# Tuning a helical minibinder against a phosphohistidine phosphatase

The target is the 14 kDa phosphohistidine phosphatase from Elasmobranchii, or possibly one domain of it: MPALASLCRTARPTLRRLGLGLGPAAFPRQQLQQQRRDMAALAGVADVEIDSDGVFKYILVKLSRRDGPEHKDIVRGTKSAEYHNHIFEKLTSEMEKLELDCKCLGGGKIDHNSKQKKIRVFGLSTGFGKADHSISVEKLKTVYKDYEITWSDETK

The starting design is a 66-residue minibinder with two helices: SSERERERRRRIRDLIYQIGELEVLLRFTLRQMIRNGGATPEQVEEAQRVIRMMQELERELMEAIQ

The predicted pose of the binder on its target:
């Protein structure tokens, strides 16, 4: 079975070219369009998505292309998560649709005060461990440019 | 004293919460192994770490209940 799949893969471009007269050259053009979407997908994922105001769980995640070396770190936080892994499970499901791989680099909490323009990043996840909050803060600064953004190794 | 009892209750709640978080992570890790048709060495190591942490926290919980 693997040998048959390999043979079909090798011959597929030629067979599709010969079949171009049966309809539009959809396979080569569809492949190129999907490759363009795939190459742009990583850049299109927001670096930061966190809830407005409050104290909530967050995770730092390395997001990687499957077909290349490109990667970036992203921050995700929400009040609705009972556990840090719930944030990661939801993210993994979304990134699977984009054919992107996720690795959780740790978690913690975010205290977001939009009235005072302050964000504090602290704590850890029992399961994922402590994120390198300095990385998370640098990401947050690119979005919350007028904020005072700090981090701490403390749990509160 | 009532302060000691409040501290004991907080510790028990924290341990139960932490064990729950580890259980969710372990279940997700195992589901990914099944989905992929196997386990990478990294996945096996992650699962083993989570199991060891759960065992330690379970022991701490039993001590706290006594």
């Amino acid at each position: 079975m693997p040998a048959l799949a390999s043979l079909c893969r090798t011959a597929r471009p030629t067979l599709r070219r010969l079949g171009l007269g049966l309809g539009p050259a959809a396979f080569p053009r569809q492949q190129l369009q999907q490759q363009r979407r795939d190459m742009a997908a990583l850049a299109g994922v927001a670096d930061v998505e966190i809830d407005s105001d409050g104290v909530f769980k967050y995770i730092l995640v390395k997001l990687s292309r499957r077909d290349g070396p490109e990667h970036k770190d992203i921050v995700r936080g929400t009040k609705s998560a009972e556990y840090h892994n719930h944030i990661f499970e939801k993210l993994t499901s979304e990134m699977e649709k984009l054919e992107l791989d996720c690795k959780c680099l740790g978690g913690g909490k975010i205290d977001h005060n939009s009235k005072q323009k302050k964000i504090r990043v602290f704590g850890l996840s029992t399961g994922f461990g402590k994120a390198d909050h300095s990385i998370s803060v640098e990401k947050l600064k690119t979005v919350y440019k007028d904020y005072e953004i700090t981090w701490s190794d403390e749990t509160k | 004293s009532s302060e000691r009892e409040r501290e004991r209750r907080r510790r028990i709640r924290d341990l139960i919460y932490q064990i729950g978080e580890l259980e969710v992570l372990l279940r997700f890790t195992l589901r990914q192994m099944i989905r992929n048709g196997g386990a990478t060495p990294e996945q096996v190591e992650e699962a083993q770490r989570v199991i060891r942490m759960m065992q330690e926290l379970e022991r701490e919980l039993m001590e706290a209940i006594q």

The site combines a helical stretch of the target, from H84 to T92, with the loop residues E82 and Y83 just before it and a second loop from S125 to F128.

The binder's first helix makes most of the starting contacts. Its Y17, E21 and V24 gather around target Y83, while Q18, L22 and L25 lie against the second loop. Farther along, binder F28 and R31 meet the target helix around E89. From the binder's second helix, M53 rests on target T126 and E42 pairs with target K103.

All structures here are predicted, and every effect on binding is a judgment drawn from a model's assessment of the interface, with nothing measured. Each step mutates the baseline, meaning the best binder design so far.

## 1. Q18R + E58R

Q18R + E58R is strongly disfavored by the calculation. Binder Q18 lies against target T126, while E58, on the second helix, has no lasting partner on the target. With arginine at both positions, the model cannot place the binder reliably. Position 18 is the likelier culprit because it is in the interface, but this step cannot separate the mutations.

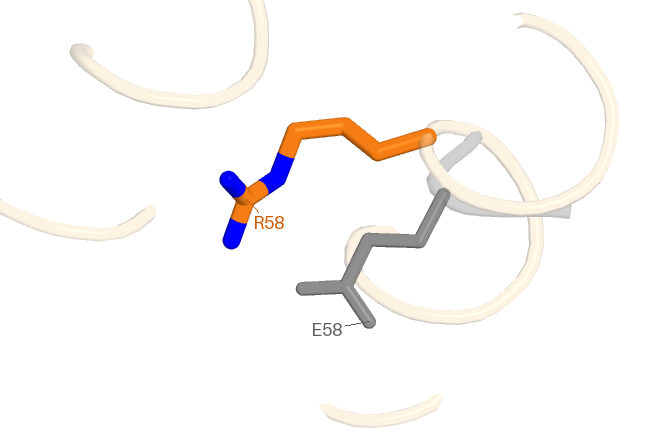
E58R overlaid on the earlier pose, with no target residue near enough to draw; close-ups show old side chains in gray, new ones in orange and target residues in blue. Only one of the repeated predictions is pictured each time, with dashes for its possible hydrogen bonds; the text goes by what most predictions agree on, which may be fewer bonds.

## 2. S1M

S1M is expected to enhance affinity, and it enters the baseline. Neither serine nor methionine makes a stable contact with the target from this loop position at the binder's N terminus, so the contacts do not explain the gain.

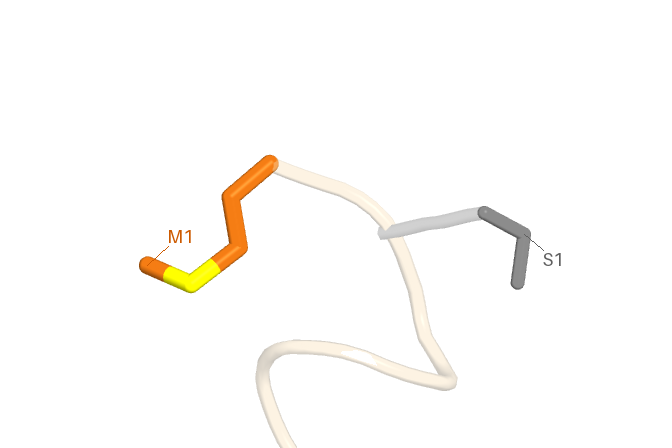
S1M, with the old binder superposed on the new pose and no target residue in range.

## 3. R13E + M33I + I34A + I65R

The calculation favors R13E + M33I + I34A + I65R, and all four are carried forward. Positions 13, 33 and 34 are on the first helix and 65 is near the end of the second. None engages the target before or after. The set reverses a charge and removes some hydrophobic bulk, which might suit the binder's own fold, but no single mutation can take the credit.

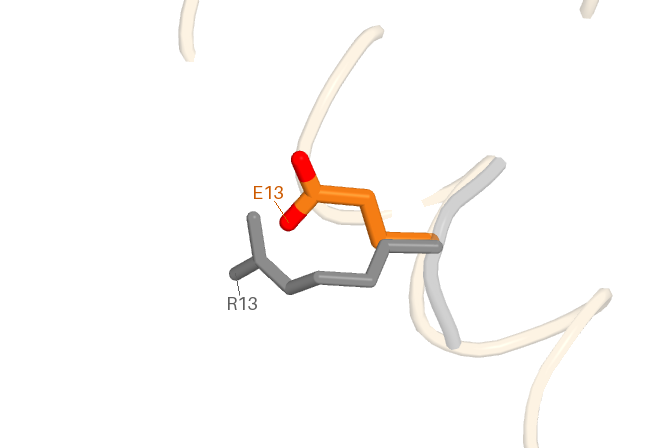
R13E, with no target residue close enough to appear.

## 4. L22K

L22K is expected to reduce affinity sharply and is dropped. The binder's leucine sits against target T126, and with lysine there the model finds no dependable arrangement of the complex. Leucine can cover threonine's methyl group at little cost, whereas lysine probably brings a charge into a spot with nothing to balance it.

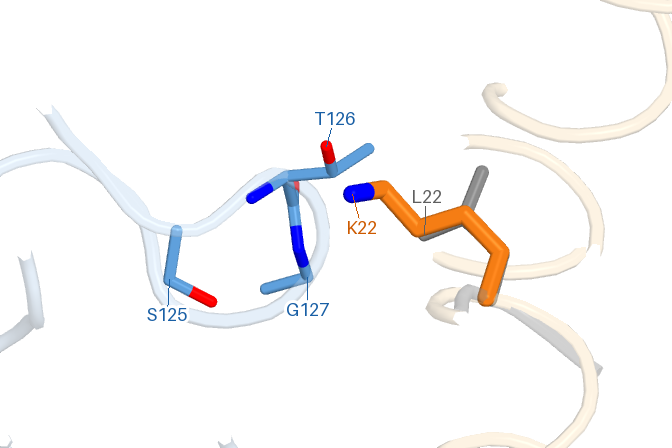
L22K placed on the earlier pose, beside target S125, T126 and G127.

## 5. L57K

With L57K, predicted affinity is essentially unchanged, and the baseline keeps its leucine. Binder L57, on the second helix, only grazes target T126, and the lysine loses even that. The same swap that is so costly at position 22 is tolerated here, presumably because this position lies at the rim of the interface.

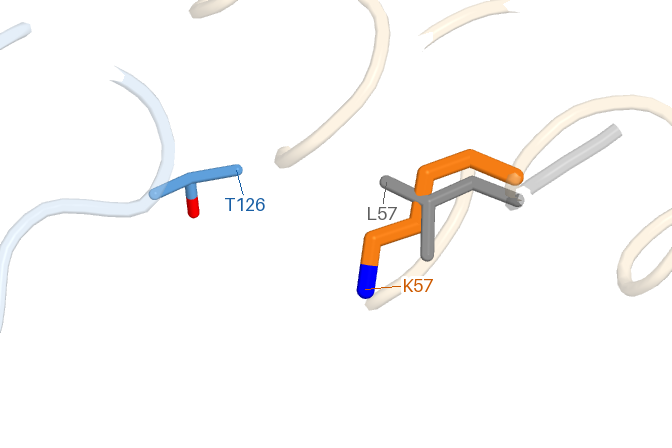
L57K on the binder, with target T126.

## 6. E21S

The calculation strongly disfavors E21S. Binder E21, in the middle of the first helix, leans on target Y83 and hydrogen-bonds to target H84, S125 and T126, including the backbone of H84. Serine is uncharged and probably too short to span this polar cluster. The variant has no reliable docking position, and glutamate stays.

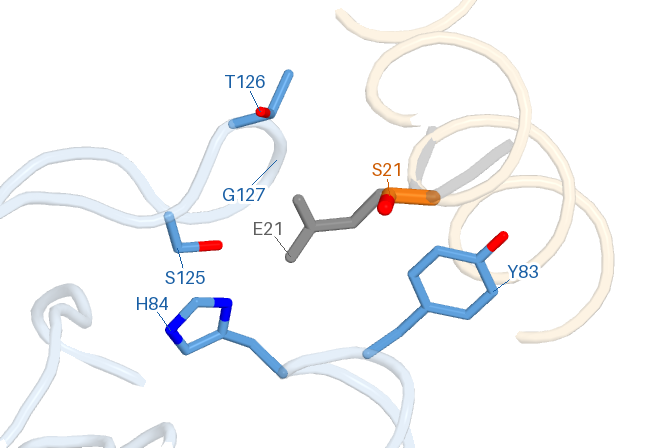
E21S overlaid on the earlier pose, among target Y83, H84, S125, T126 and G127.

## 7. Y17D

Y17D is favored and becomes part of the baseline. The tyrosine rests on target Y83 and hydrogen-bonds to the target's E82 backbone and to its K57, a strand residue. Aspartate trades these contacts for a salt bridge with that lysine.

Binder E21 also gains a salt bridge to target K57 and packs against H84, while giving up its hydrogen bonds to target S125 and T126. Placing carboxylates around the lysine seems to outweigh those losses, as well as a new approach between the like charges of binder R10 and target K156.

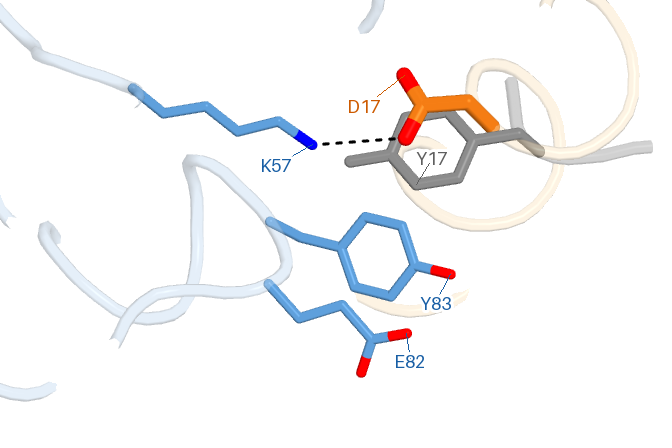
Y17D with target K57, E82 and Y83.

## 8. Q18R

On its own, Q18R is expected to reduce affinity, so it is not kept. Arginine lies against target T126 just as glutamine does, but the binder shifts. Its F28 picks up a contact with target T92, while D17 and E21 lose their salt bridges to target K57. The longer, positive side chain may be unsettling the acidic cluster next to it.

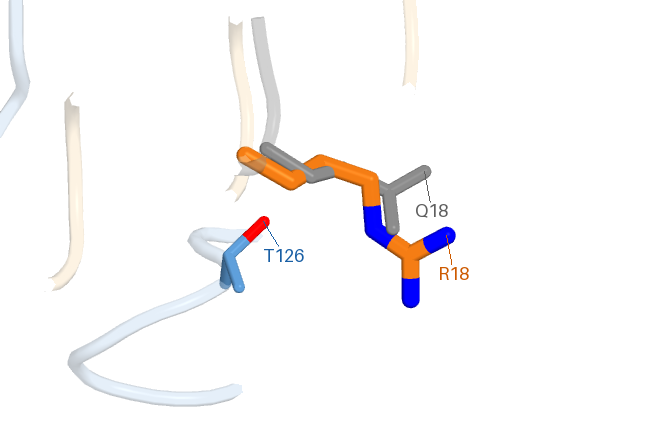
Q18R beside target T126.

## 9. E21I

E21I is heavily disfavored. By now the binder's glutamate pairs with target K57, nestles against Y83 and H84, and hydrogen-bonds to the side chain and backbone of H84. Isoleucine offers hydrophobic bulk but cannot make the polar contacts, and the model no longer settles on a binding mode. Simply filling the space appears not to be enough.

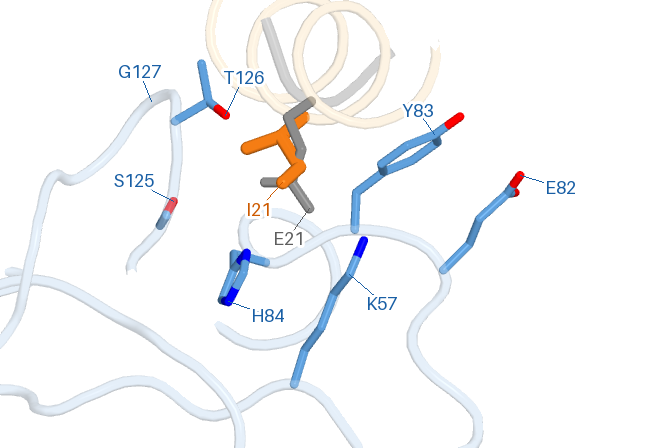
E21I set on the earlier pose, with target K57, E82 to H84 and S125 to G127.

## 10. R27P + Q55R

R27P + Q55R is expected to enhance affinity, and the pair joins the baseline. Neither position, 27 on the first helix or 55 on the second, holds a contact with the target before or after. Elsewhere, binder E21 gains packing against target T126, binder V24 exchanges its packing on target N85 for a backbone hydrogen bond, and binder R10 is no longer close to target K156.

Proline usually disrupts helices, and here it might adjust how the first helix meets the site. Its effect cannot be separated from that of Q55R, however.

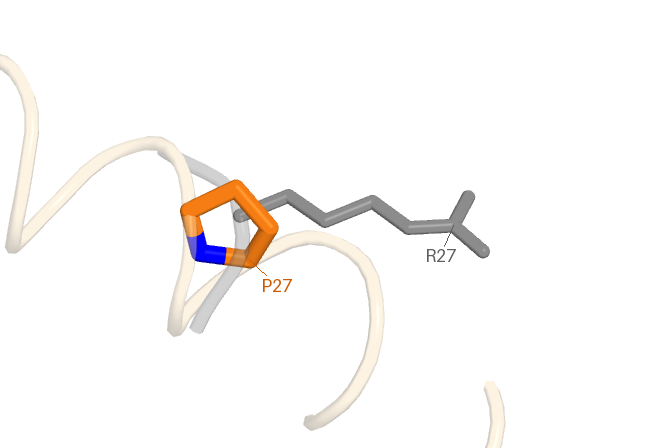
R27P, with no target residue within drawing distance.

## 11. D17Y + M54K

D17Y + M54K is strongly disfavored by the calculation. The restored tyrosine touches target K57, E82 and Y83, but aspartate's salt bridge is gone and the binder moves. Binder E21 regains hydrogen bonds to target S125 and T126 while losing its own bridge to K57 and its packing on H84. Position 54 makes no steady contact in either form, though a lysine there could disturb the binder's own packing.

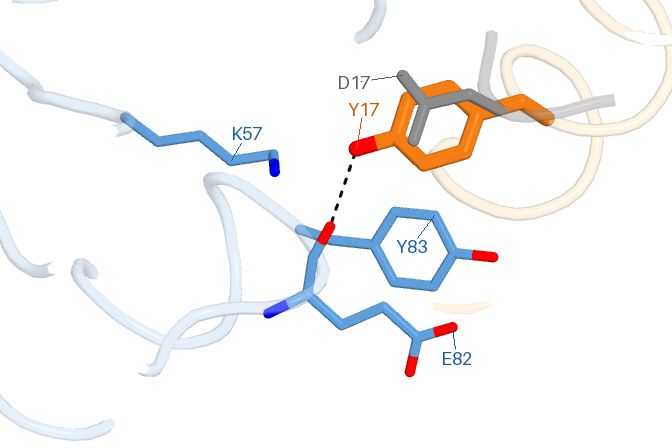
D17Y alongside target K57, E82 and Y83.

## 12. E21S + N36G + E42Q + M53V

A large drop in affinity is predicted for E21S + N36G + E42Q + M53V. Serine keeps only the contact with target Y83, losing glutamate's links to target K57, H84 and T126. Valine at 53 gives up a faint contact with target T126, and positions 36 and 42 have no regular partner. Binder Q18 gains a hydrogen bond to target T126, evidently too little to compensate. Given step 6, E21S is the likeliest cause.

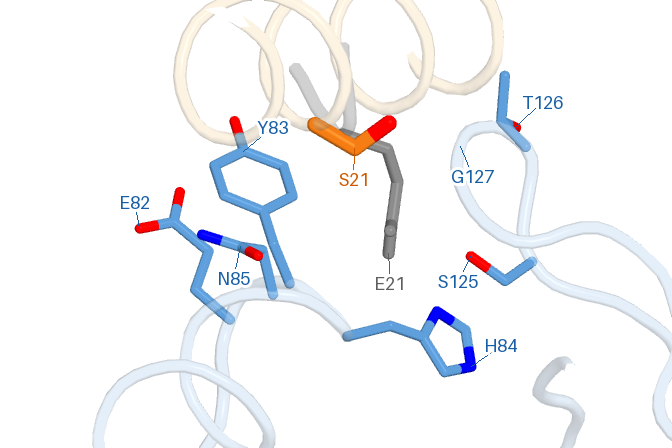
E21S with target E82 to N85 and S125 to G127.

## 13. E42L + E46M + R49H + L57A

The calculation strongly disfavors E42L + E46M + R49H + L57A, all on the second helix. Binder R49 hydrogen-bonds to the backbone of target G127, whereas the shorter histidine merely brushes that loop. Position 46 skims target G127 either way, alanine at 57 loses a marginal contact with target T126, and position 42 stays unengaged. The lost hydrogen bond is a plausible cause, though changed packing between the binder's helices could contribute.

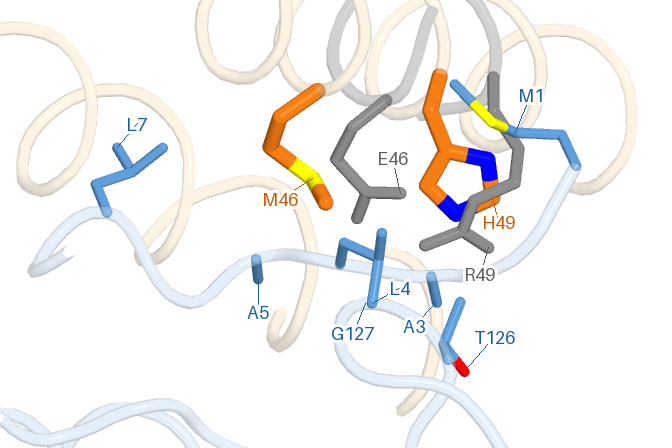
R49H and E46M, with target T126, G127 and N-terminal target residues including L4 and L7.

## 14. Q18N + E21D + F28L + L57Y

Q18N + E21D + F28L + L57Y is expected to reduce affinity greatly. The model cannot position this variant with any certainty. Binder Q18 and E21 keep their chemistry but each lose a methylene group, which may leave them short of their partners. Leucine removes the binder's aromatic ring from target N85, F88 and E89, and tyrosine adds bulk near target T126. Any of these could matter.

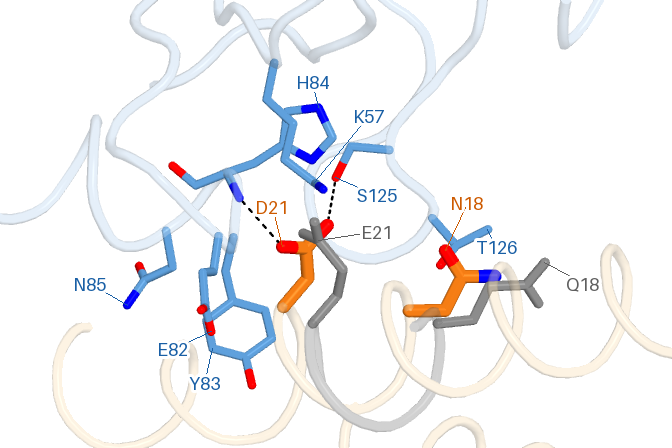
E21D and Q18N, with target K57, E82 to N85, S125 and T126.

## 15. D17Y + E46D

D17Y + E46D is disfavored, and the baseline stands. Tyrosine lies against target K57 and Y83, but neither it nor binder E21 forms a salt bridge with the lysine. The shorter aspartate at 46 loses a glancing contact with target G127. The missing charge pairing looks like the more important change.

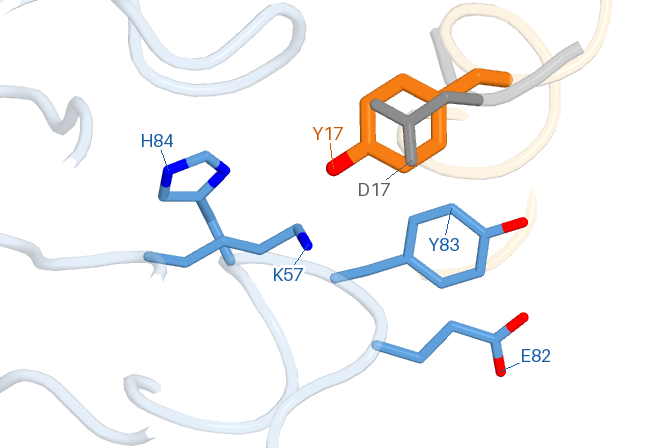
D17Y near target K57, E82, Y83 and H84.

## 16. D17E + E21K + E42K + E46D

Predicted affinity falls steeply with D17E + E21K + E42K + E46D. No trustworthy complex emerges, so only the old contacts offer clues. D17E preserves its negative charge, and binder positions 42 and 46 have little or no contact to lose. E21K stands out, since it puts a positive charge where the baseline pairs with target K57, but it is not tested alone.

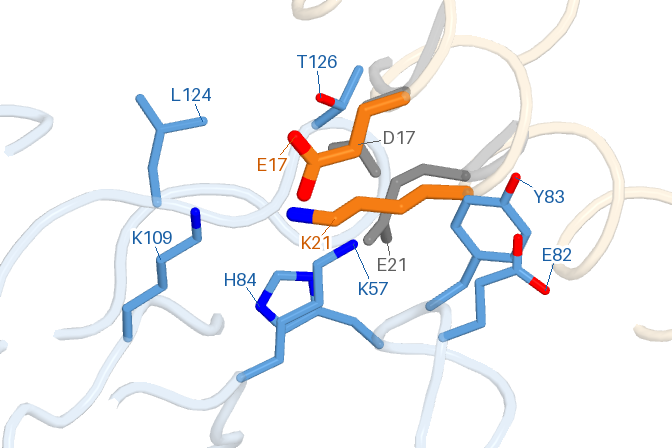
E21K and D17E superposed on the earlier pose, with target residues including K57, Y83, H84, K109 and T126.

## 17. Q18R + A34E + T40S + E45R

The calculation disfavors Q18R + A34E + T40S + E45R. Arginine maintains the contact with target T126, and the other mutations, in and around the loop joining the binder's helices, do not engage the target. The result agrees with step 8, although this time the contacts show no loss that would account for it.

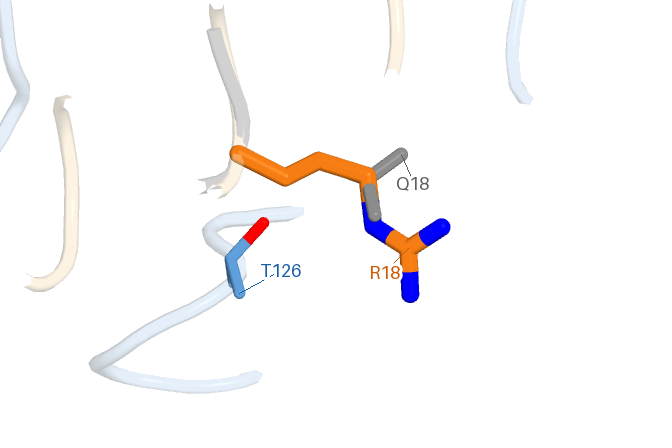
Q18R and target T126.

## 18. D17Y

D17Y alone is expected to reduce affinity, so aspartate remains. Tyrosine hydrogen-bonds to target K57 and packs against it and Y83, yet the salt bridges from binder positions 17 and 21 disappear. So does the backbone hydrogen bond between binder V24 and target N85. This isolates the preference for aspartate and suggests that M54K adds to the larger penalty in step 11.

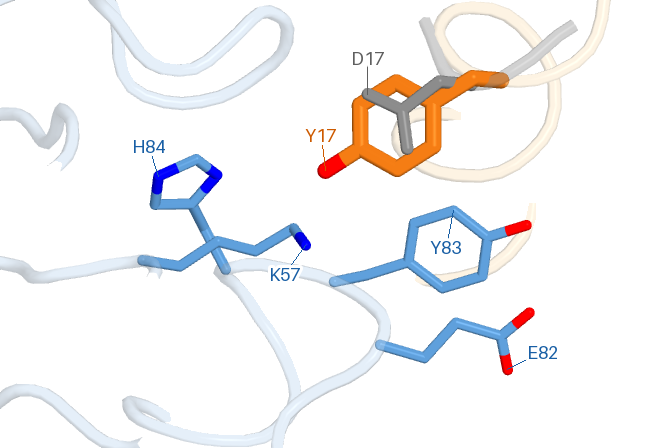
D17Y shown with target K57, E82, Y83 and H84.

## 19. V24T

V24T is disfavored by the calculation and is left out. Threonine retains valine's packing on target Y83 and the backbone hydrogen bond with target N85, and it even adds a contact with target H86. The contacts therefore do not explain the result. One possibility is that partly burying a hydroxyl in place of a methyl group costs more than the new contact returns.

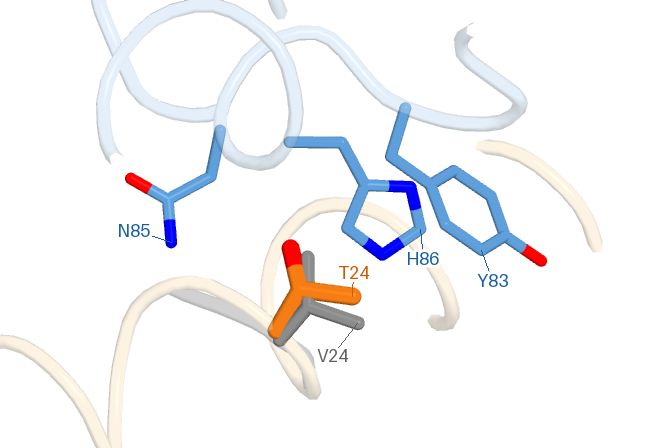
V24T with target Y83, N85 and H86.

## What this target wants from a binder

The best design is the baseline reached in step 10: MSERERERRRRIEDLIDQIGELEVLLPFTLRQIARNGGATPEQVEEAQRVIRMMRELERELMEARQ

It carries S1M + R13E + Y17D + R27P + M33I + I34A + Q55R + I65R. The calculation strongly favors it over the start and predicts its interface with confidence. Of these mutations, only Y17D makes a steady contact with the target.

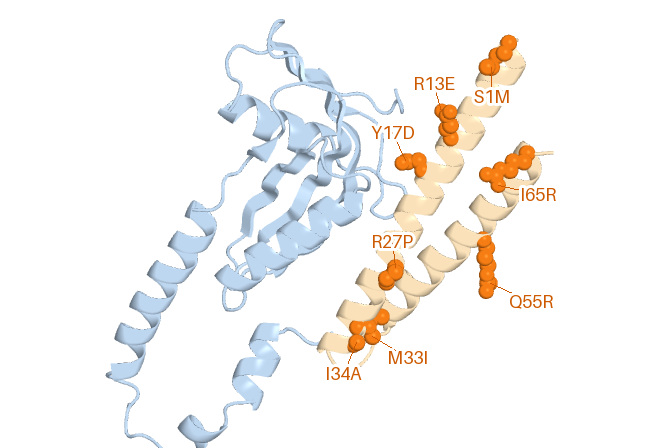
The whole final complex, with the target in pale blue, the binder in pale orange and side chains that differ from the start as orange spheres.

Above all, the predictions favor an acidic patch facing target K57. Binder position 21 does best as glutamate, which has the charge and reach to pair with that lysine while hydrogen-bonding to target H84. Every variant that replaces it fares far worse. One turn away, at 17, aspartate is preferred to tyrosine even though the ring touches more of the target.

Around that patch, the favored design keeps uncharged Q18 and nonpolar L22 against target T126, and nonpolar V24 against target Y83. It also retains L25 on target G127 and F128, F28 on the target helix, R31 paired with target E89, and R49 reaching the target's G127 backbone. The evidence for these last four is weaker, because F28 and R49 change only alongside other mutations, and L25 and R31 are never varied.

The predictions argue against a positive charge at binder positions 18 or 22, a small or hydrophobic residue at 21, and threonine at 24. They are more forgiving at the edge of the site, where binder position 57 accepts a lysine with little change in expected affinity.